# Side-chain substitutions in a minibinder for a transposase IS200-like protein

The starting design is a 73-residue minibinder that lays three strands and part of a helix against a transposase IS200-like domain-containing protein from Planctomycetia. All structures and binding effects here are computed, not measured.

Target sequence: MPHELTFSCYSRLPLLNRDRTRQWFVDSLADARTKWPIDVWAWVIMPEHVHLLVAPRESNVDIGRFQGKVKERVARNAIRWLEIHAPERLPRITVKEGPRTRRRFWQPGGGYDRNITEVDALYASLTYIHMNPVKRGLVTLPEDWAWSSARYYAGISPAHLQMDPTLPSF

Starting binder: MFKIAKIKLTLLPDGEWVRVRILLRNTDTPDPAANRIPVYLIPHSGDSGEVTKEDEKTAQAAAERVARRVNAQ

Folding the sequences together gives this model.
């Protein structure tokens, strides 16, 4: 069953507004794609959040664990980079949780997860995902935003991520 | 080599955009898994609640550009 997923940076900070971090997300998603039986049908990286449209190839796939592994790698890379190169930026993502202090790249919780079964609804979800940068005023056409799957669906190369051509057709 | 086999246009609820879905058939194999399905948006021409002939013309021209890009890869 396909899933439309949304998850946000901690406190909706624009932590994804750098190509270095966007590339870490793409690399993490690409790695997860090779390790889980999950097809990637659409994606977009916004400055403060990510949308995905994914489809498990098997009925017993844990979407929450898949999402968690993608998020974990990005968070680890980003926090390590800040510790080495820009430690003055760490306080904004440092939080006290009871007796411990933590650094959070992502907003806690699972985010948004919606199951989609109808083919027309899948294409509407894909459109919603690709229109995000246009609605935000970042670009005028979806394919002008380099950090989404819109370019793949417009036939523009090079692709940041290998896509799965298994989206249900006509 | 990919060829345009089908084009479907859908006017979006906002009345401002038309979604274009294209079936590009891989002529090297009958396997449908080898096909490609480009999907993109064009601005809606006019103020009617229906896809227009100008929308169809714009979509056809864009579909040909997309097919050329896919085949050049």
């Amino acid at each position: 069953m396909p899933h439309e997923l949304t998850f946000s940076c901690y406190s909706r900070l624009p932590l994804l507004n750098r190509d270095r971090t966007r590339q870490w997300f793409v690399d993490s998603l690409a790695d997860a794609r090779t390790k889980w039986p999950i097809d990637v049908w659409a994606w977009v990286i916004m400055p403060e959040h990510v949308h995905l449209l994914v489809a498990p190839r098997e009925s017993n796939v844990d979407i929450g664990r898949f999402q968690g592994k993608v998020k974990e790698r990005v968070a680890r890379n980003a926090i390590r980079w800040l510790e080495i190169h820009a430690p003055e930026r760490l306080p904004r993502i440092t939080v006290k949780e009871g007796p411990r202090t933590r650094r959070r790249f992502w907003q806690p919780g699972g985010g948004y997860d919606r199951n989609i079964t109808e083919v027309d609804a899948l294409y509407a979800s894909l459109t919603y995902i690709h229109m995000n940068p246009v609605k935000r005023g970042l670009v005028t056409l979806p394919e002008d935003w380099a950090w989404s799957s819109a370019r793949y669906y417009a036939g523009i190369s090079p692709a940041h991520l290998q896509m799965d051509p298994t989206l249900p057709s006509f | 080599m990919f060829k345009i086999a089908k084009i479907k246009l859908t006017l979006l609820p906002d009345g401002e955009w038309v979604r274009v879905r294209i079936l590009l058939r891989n002529t090297d194999t009958p396997d449908p898994a080898a096909n490609r399905i480009p999907v993109y948006l064009i601005p809606h021409s006019g103020d009617s609640g229906e896809v227009t002939k100008e929308d169809e013309k714009t979509a056809q021209a864009a579909a040909e550009r997309v097919a050329r890009r896919v085949n050049a890869q």

On the binder's second strand, Trp17 rests against target Met131 and Leu141, Arg19 hydrogen-bonds to target Thr127, and Arg21 forms a salt bridge with target Asp120. On the third, Val39 sits among target Tyr123, Leu126 and Tyr153. Binder Lys6, Lys8, Arg21 and Leu23 gather around the target's terminal Phe170, while the helix meets the target at Ala154 to Ile156. Throughout, residues numbered up to 73 are the binder's, and those from 120 onward are the target's.

## Lysine in place of Arg19, phenylalanine in place of Leu41

Predicted affinity falls sharply with these two strand substitutions. Originally, Arg19 contacts target Tyr123 and Thr127, and Leu41 lies against Thr127 and Met131. The mutant cannot be placed reliably on the target, so crowding by the phenyl ring is only a conjecture.

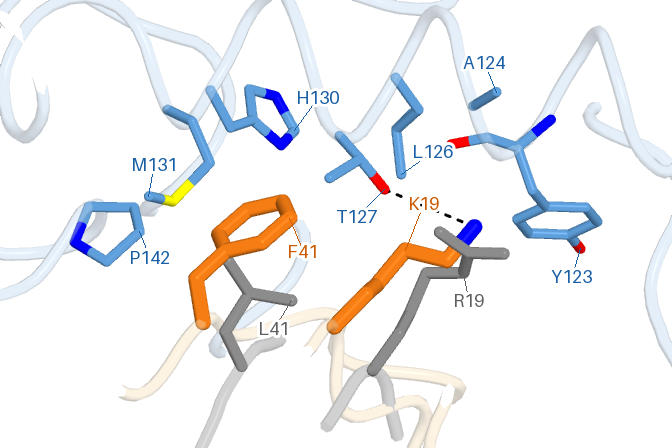
Lys19 and Phe41 near target Tyr123, Thr127 and Met131, with old side chains gray, new ones orange and target residues blue. These views use one predicted model apiece and draw its polar contacts as dashes; the text goes by what most predictions agree on, which may be fewer bonds.

## Glutamate in place of Arg19

This charge reversal is expected to enhance affinity greatly. Glutamate keeps the hydrogen bond to target Thr127 but leaves Tyr123. Elsewhere, Trp17 gains Val134 and Pro142 and Lys6 bonds to the Phe170 backbone, although Val39 loses its backbone bond to Tyr153. Removing a long cation from a face already rich in positive charge may be what helps. This mutant becomes the current lead.

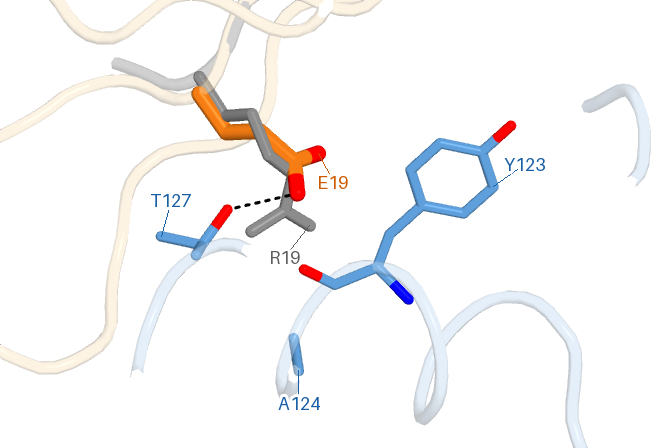
Glutamate in place of Arg19, beside target Tyr123, Ala124 and Thr127.

## Leucine in place of Glu19, histidine in place of Arg21

The double mutant scores far below the current lead. Leu19 only grazes target Thr127, and His21 stays against Tyr123 and Phe170 but makes no salt bridge to Asp120. The second strand thus loses polar contacts at both positions, and their costs cannot be separated.

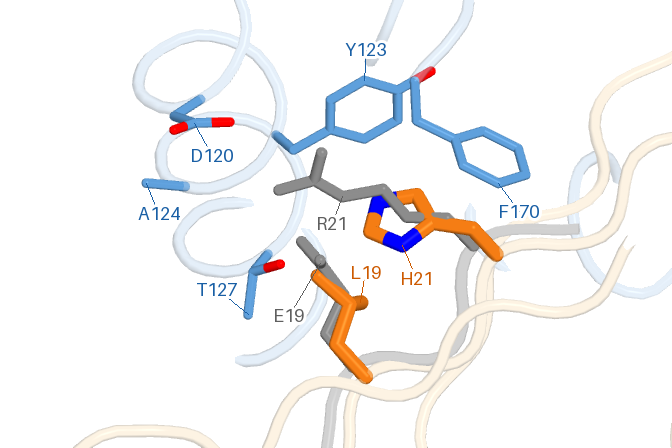
Leu19 and His21 with target Asp120, Tyr123, Thr127 and Phe170.

## Valine in place of Arg69

Valine here is strongly disfavored by the calculation. From the helix, arginine hydrogen-bonds to the backbone of target Ala154 and lies along Gly155 and Ile156. Valine scarcely reaches Gly155, and binder Tyr40 and Val66 lose Ala154. This edge appears to need a long hydrogen-bond donor.

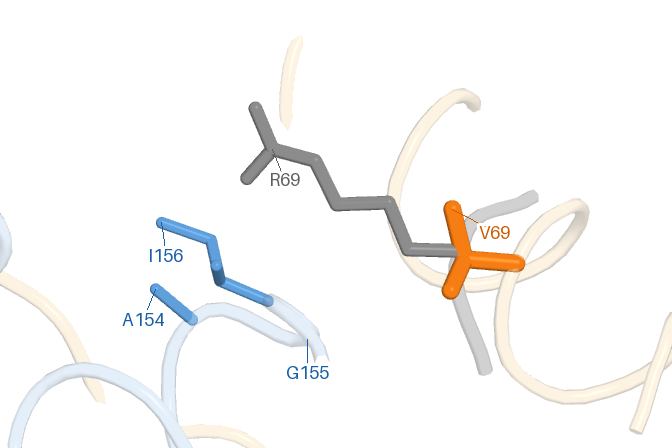
Valine in place of Arg69, opposite target Ala154, Gly155 and Ile156.

## Asparagine in place of Asp14

Predicted affinity is essentially unchanged, and the current lead stands. The neutral amide gives up this loop's salt bridge to target Lys135, and the binder shifts. New contacts, including a bridge from Lys8 to target Asp120, may compensate.

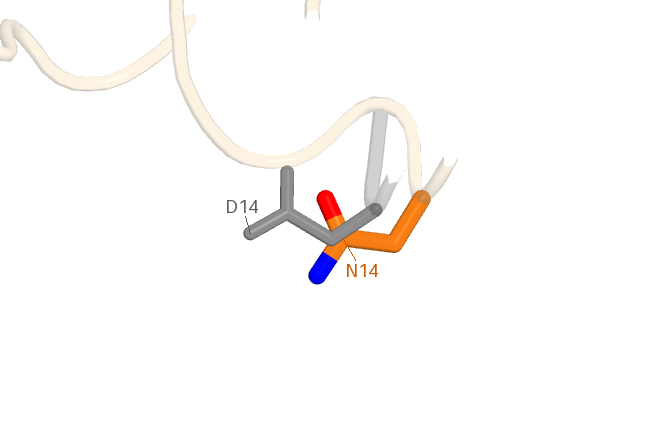
Asparagine in place of Asp14, with the old binder laid onto the new pose.

## Tyrosine in place of Trp17

This substitution is expected to reduce affinity. The indole spans target Met131, Val134, Leu141 and Pro142, whereas tyrosine retains only Met131. Poorer coverage of this nonpolar patch is a plausible cause, at least in the present background.

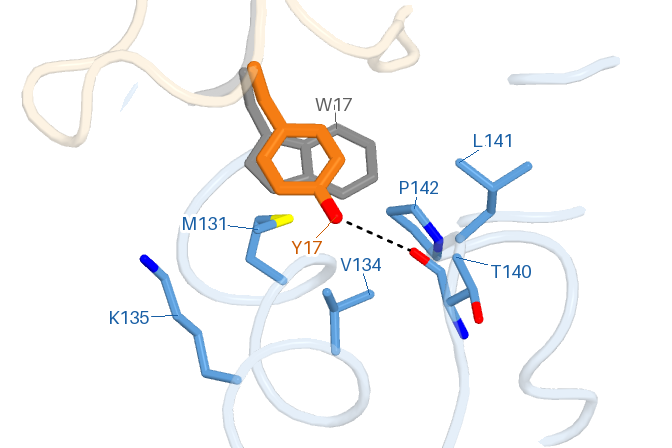
Tyrosine in place of Trp17, near target Met131, Val134, Leu141 and Pro142.

## Alanine in place of Val39

Predicted affinity falls steeply. Valine nestles among target Tyr123, Leu126 and Tyr153, while alanine meets Thr127 instead, in a shifted pose that also parts Trp17 from Met131. A lone methyl group is probably too small to seat the third strand in this hydrophobic site.

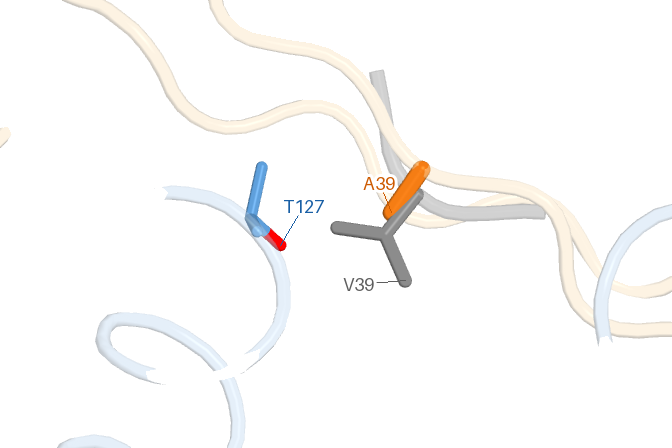
Alanine in place of Val39 near target Thr127, with the old binder overlaid on the new pose.

## Glutamine in place of Lys8, leucine in place of Arg36

The pair scores below the current lead. Gln8 preserves the first strand's contact with target Phe170, and Leu36 engages Tyr153 and Gly155 from a loop where arginine made only glancing contact. The binder moves, losing contacts at Leu12, Asp14 and Trp17, but the Asn14 mutant tolerates similar losses, so the cause is unclear.

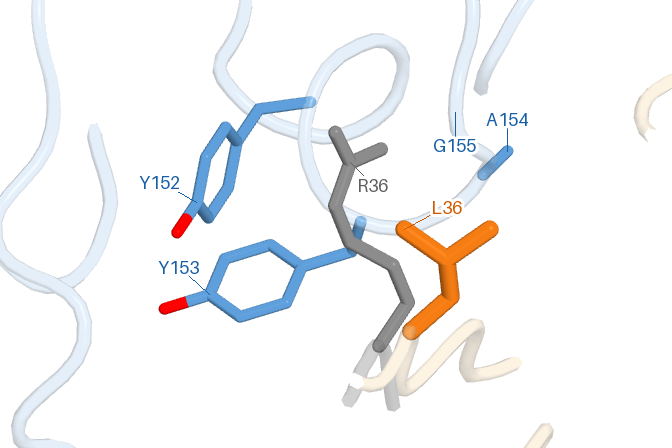
Leucine in place of Arg36 near target Tyr153 and Gly155, with the old binder superposed on the new pose.

## Valine in place of Tyr40, alanine in place of Leu41

Predicted affinity rises with these third-strand substitutions. Val40 keeps target Ala154 but surrenders tyrosine's hydrogen bond to Glu143. Leu41 lay against Thr127, Met131 and Pro142, a region that alanine only brushes. Meanwhile, Lys8 bridges to Asp120, Asp14 settles against Lys135 and Glu19 against Thr127. Less bulk may let the sheet sit better, though neither substitution can be credited alone. Both join Glu19 in the current lead.

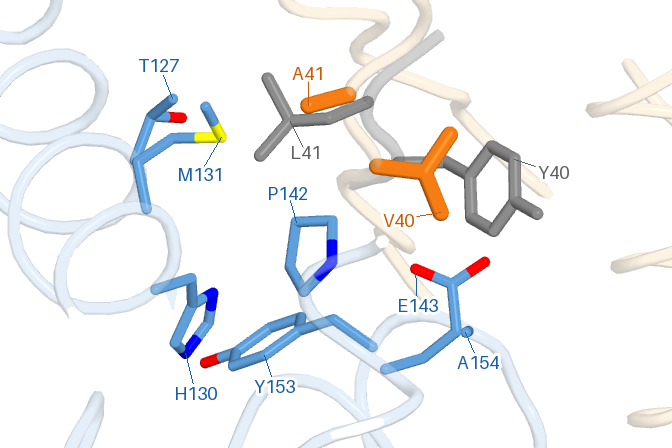
Val40 and Ala41 with target Met131, Pro142, Glu143 and Ala154.

## Tryptophan in place of Lys6, isoleucine in place of Val39

This mutant is heavily disfavored by the calculation. Trp6 touches target Phe170 without lysine's hydrogen bond to its backbone, while Ile39 keeps all of valine's partners. Binder Lys8, Leu23 and Ile37 lose Asp120, Phe170 and Tyr123 respectively, suggesting that extra bulk at either site disturbs its neighbors.

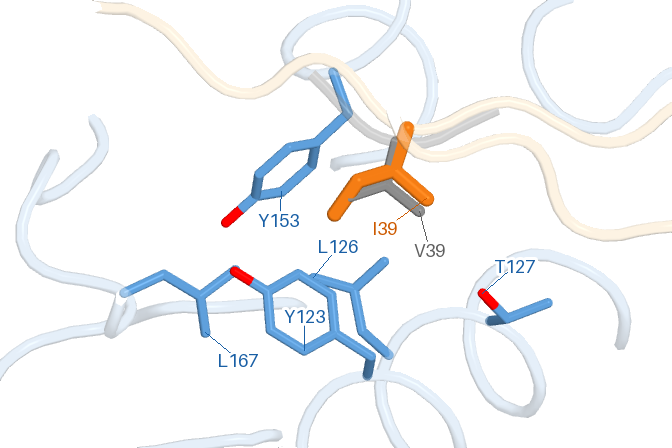
Isoleucine in place of Val39, among target Tyr123, Leu126 and Tyr153.

## Isoleucine in place of Lys6, tyrosine in place of Glu19

Together these are expected to reduce affinity. Ile6 lies against target Phe170 and Tyr19 covers Tyr123, Ala124 and Thr127, but neither keeps its predecessor's hydrogen bond. Salt bridges from binder Lys8 and Glu16 also disappear. The added packing apparently fails to repay the polar losses.

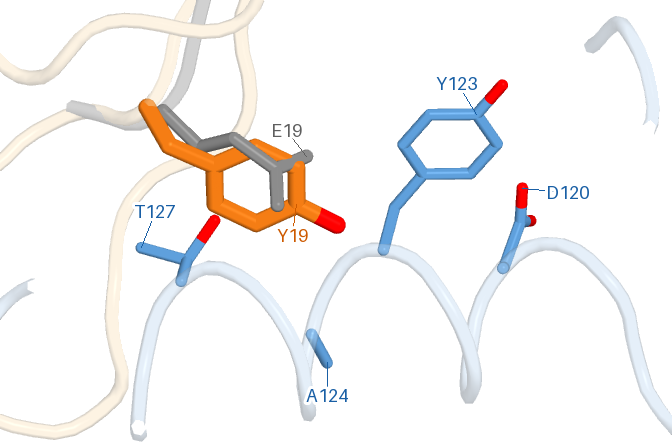
Tyrosine in place of Glu19, beside target Tyr123, Ala124 and Thr127.

## Proline in place of Leu12, tryptophan in place of Glu16

Predicted affinity falls. Leu12 had rested on target Thr127 and Glu16 had paired with Lys135, and neither replacement finds a lasting partner. Proline may also restrict the loop that carries both residues.

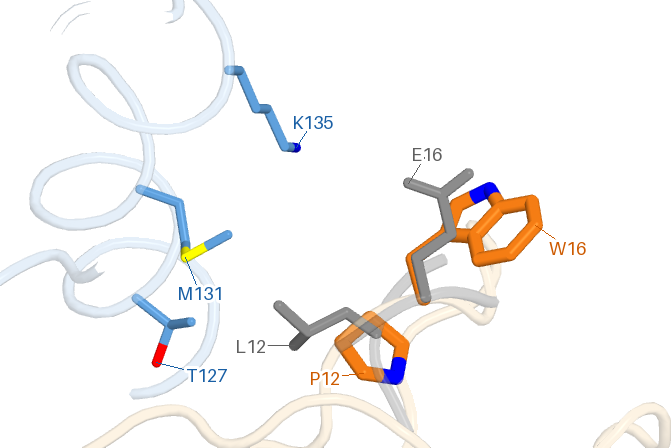
Pro12 and Trp16 with target Thr127, Met131 and Lys135.

## Tyrosine in place of Trp17, histidine in place of Arg36

The mutant scores level with the current lead and is not kept. Tyr17 lacks tryptophan's contact with target Leu141, but this time holds both Met131 and Val134 and hydrogen-bonds to the Thr140 backbone. His36 has no stable contact. Tyrosine's better showing may reflect the trimmed third strand, although a contribution from histidine is not excluded.

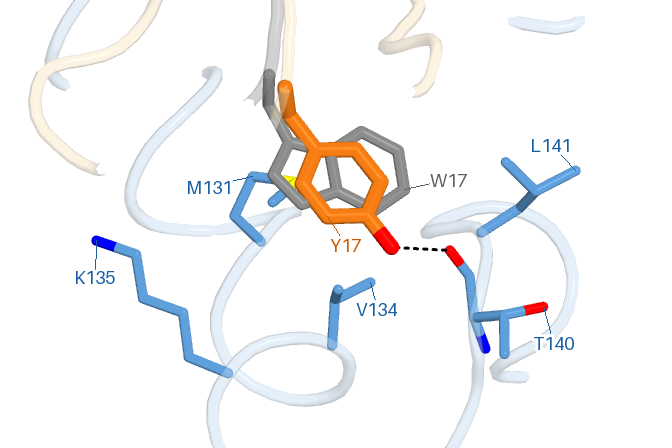
Tyrosine in place of Trp17, near target Met131, Val134 and Thr140.

## Isoleucine in place of Leu23, lysine in place of Arg36

The calculation is indifferent to this pair, so the current lead remains. Isoleucine takes over leucine's nonpolar contact with target Phe170, and lysine forfeits only a faint touch on Tyr152.

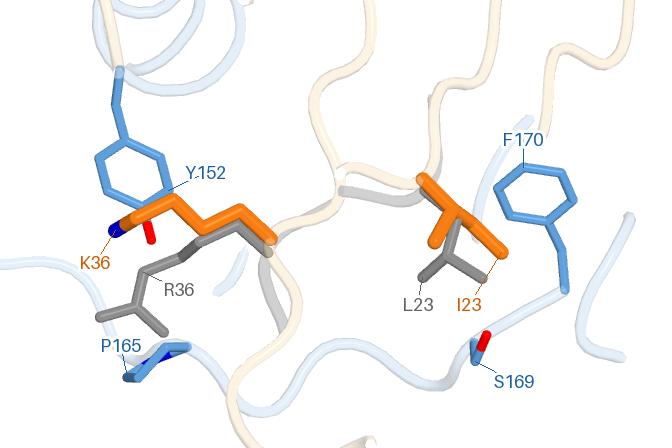
Ile23 and Lys36 with target Tyr152 and Phe170.

## Methionine in place of Glu19

Predicted affinity holds steady, and glutamate is retained. Methionine lies against target Tyr123 and Thr127 as glutamate does, without the hydrogen bond. The earlier gain here therefore seems to owe more to removing arginine than to adding a negative charge.

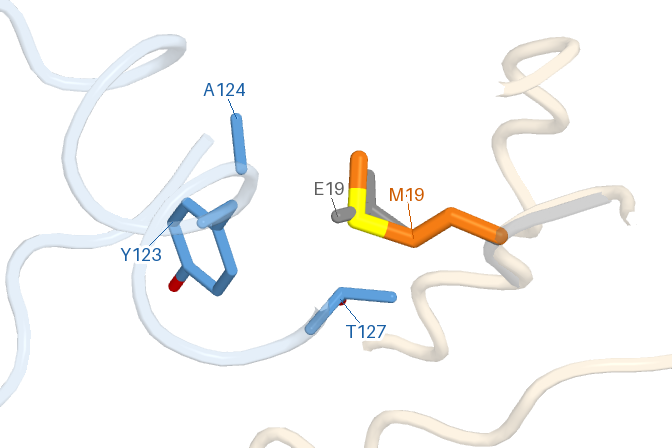
Methionine in place of Glu19, beside target Tyr123, Ala124 and Thr127.

## Histidine in place of Arg36, isoleucine in place of Pro38

These loop substitutions score about the same as the current lead and are not carried forward. His36 stays free, while Ile38 meets target Tyr153 and Ala154 more fully than proline did. That gain may be offset as Ile37 loses Ser169 and Phe170, and Val66 loses Ala154.

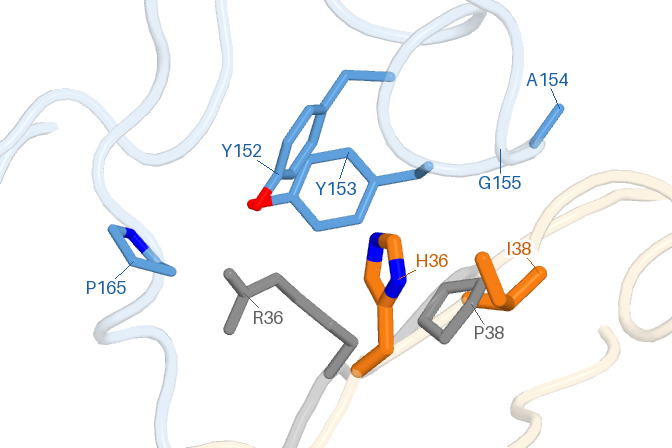
His36 and Ile38 with target Tyr152, Tyr153 and Ala154.

## Alanine in place of Asp14

No appreciable change in affinity is predicted, and Asp14 stays. The salt bridges from both Asp14 and Glu16 to target Lys135 vanish. As with asparagine, this suggests that the pairing adds little, as is common for charges exposed to water.

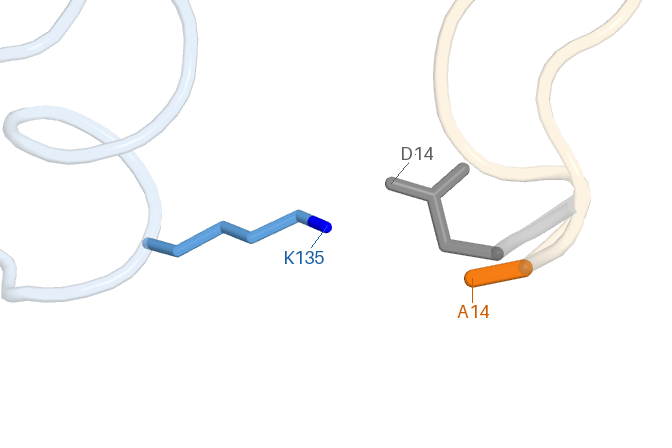
Alanine in place of Asp14, near target Lys135.

## Leucine in place of Arg21, valine in place of Arg69

The combination is disfavored by the calculation. Leu21 keeps target Tyr123 and Phe170 but cannot pair with Asp120. Val69 touches Gly155 but loses Ile156 and the bond to Ala154, and binder Gln73 releases Ser157. Nonpolar contact seems to replace only part of what these arginines supply.

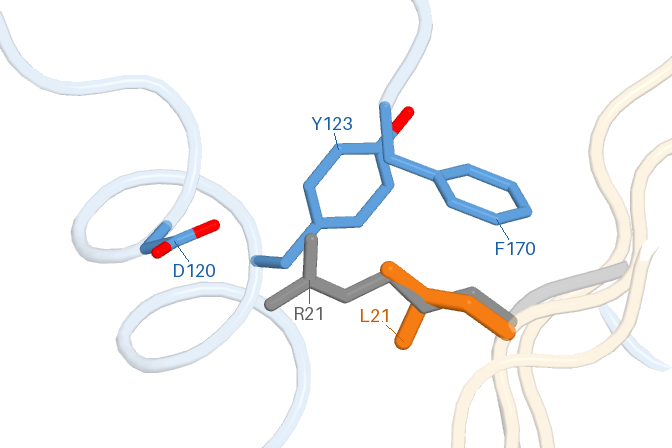
Leucine in place of Arg21, with target Asp120, Tyr123 and Phe170.

## The resulting design

The best design carries glutamate in place of Arg19, valine in place of Tyr40 and alanine in place of Leu41. It scores far above the start, and its interface is predicted with confidence.

Final binder: MFKIAKIKLTLLPDGEWVEVRILLRNTDTPDPAANRIPVVAIPHSGDSGEVTKEDEKTAQAAAERVARRVNAQ

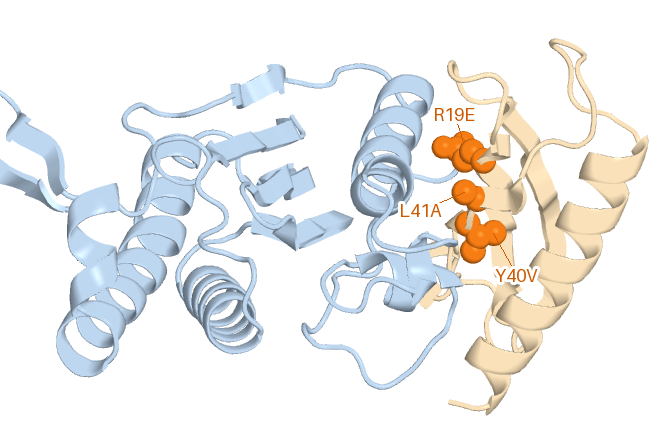
The final complex, with the target pale blue, the binder pale orange and side chains that differ from the start as orange spheres.

## What this target wants from a binder

The predictions favor valine at binder position 39, fitted among target Tyr123, Leu126 and Tyr153, and arginine at 69, reaching the Ala154 backbone. Position 17 calls for an aromatic ring over Met131 and Val134, with tryptophan more dependable than tyrosine. Evidence from paired substitutions also supports Lys6 and Arg21, which combine packing against Phe170 with polar bonds, and small side chains at 40 and 41. At 19, glutamate or methionine suits the surface of Tyr123 and Thr127.

The calculations argue against arginine at 19, alanine at 39 and valine at 69 and, less certainly, against added bulk at 6, 39 or 41. Loop positions 14 and 36 accept several replacements, but new hydrophobic contacts from 36 or 38 bring no predicted gain in the combinations tried.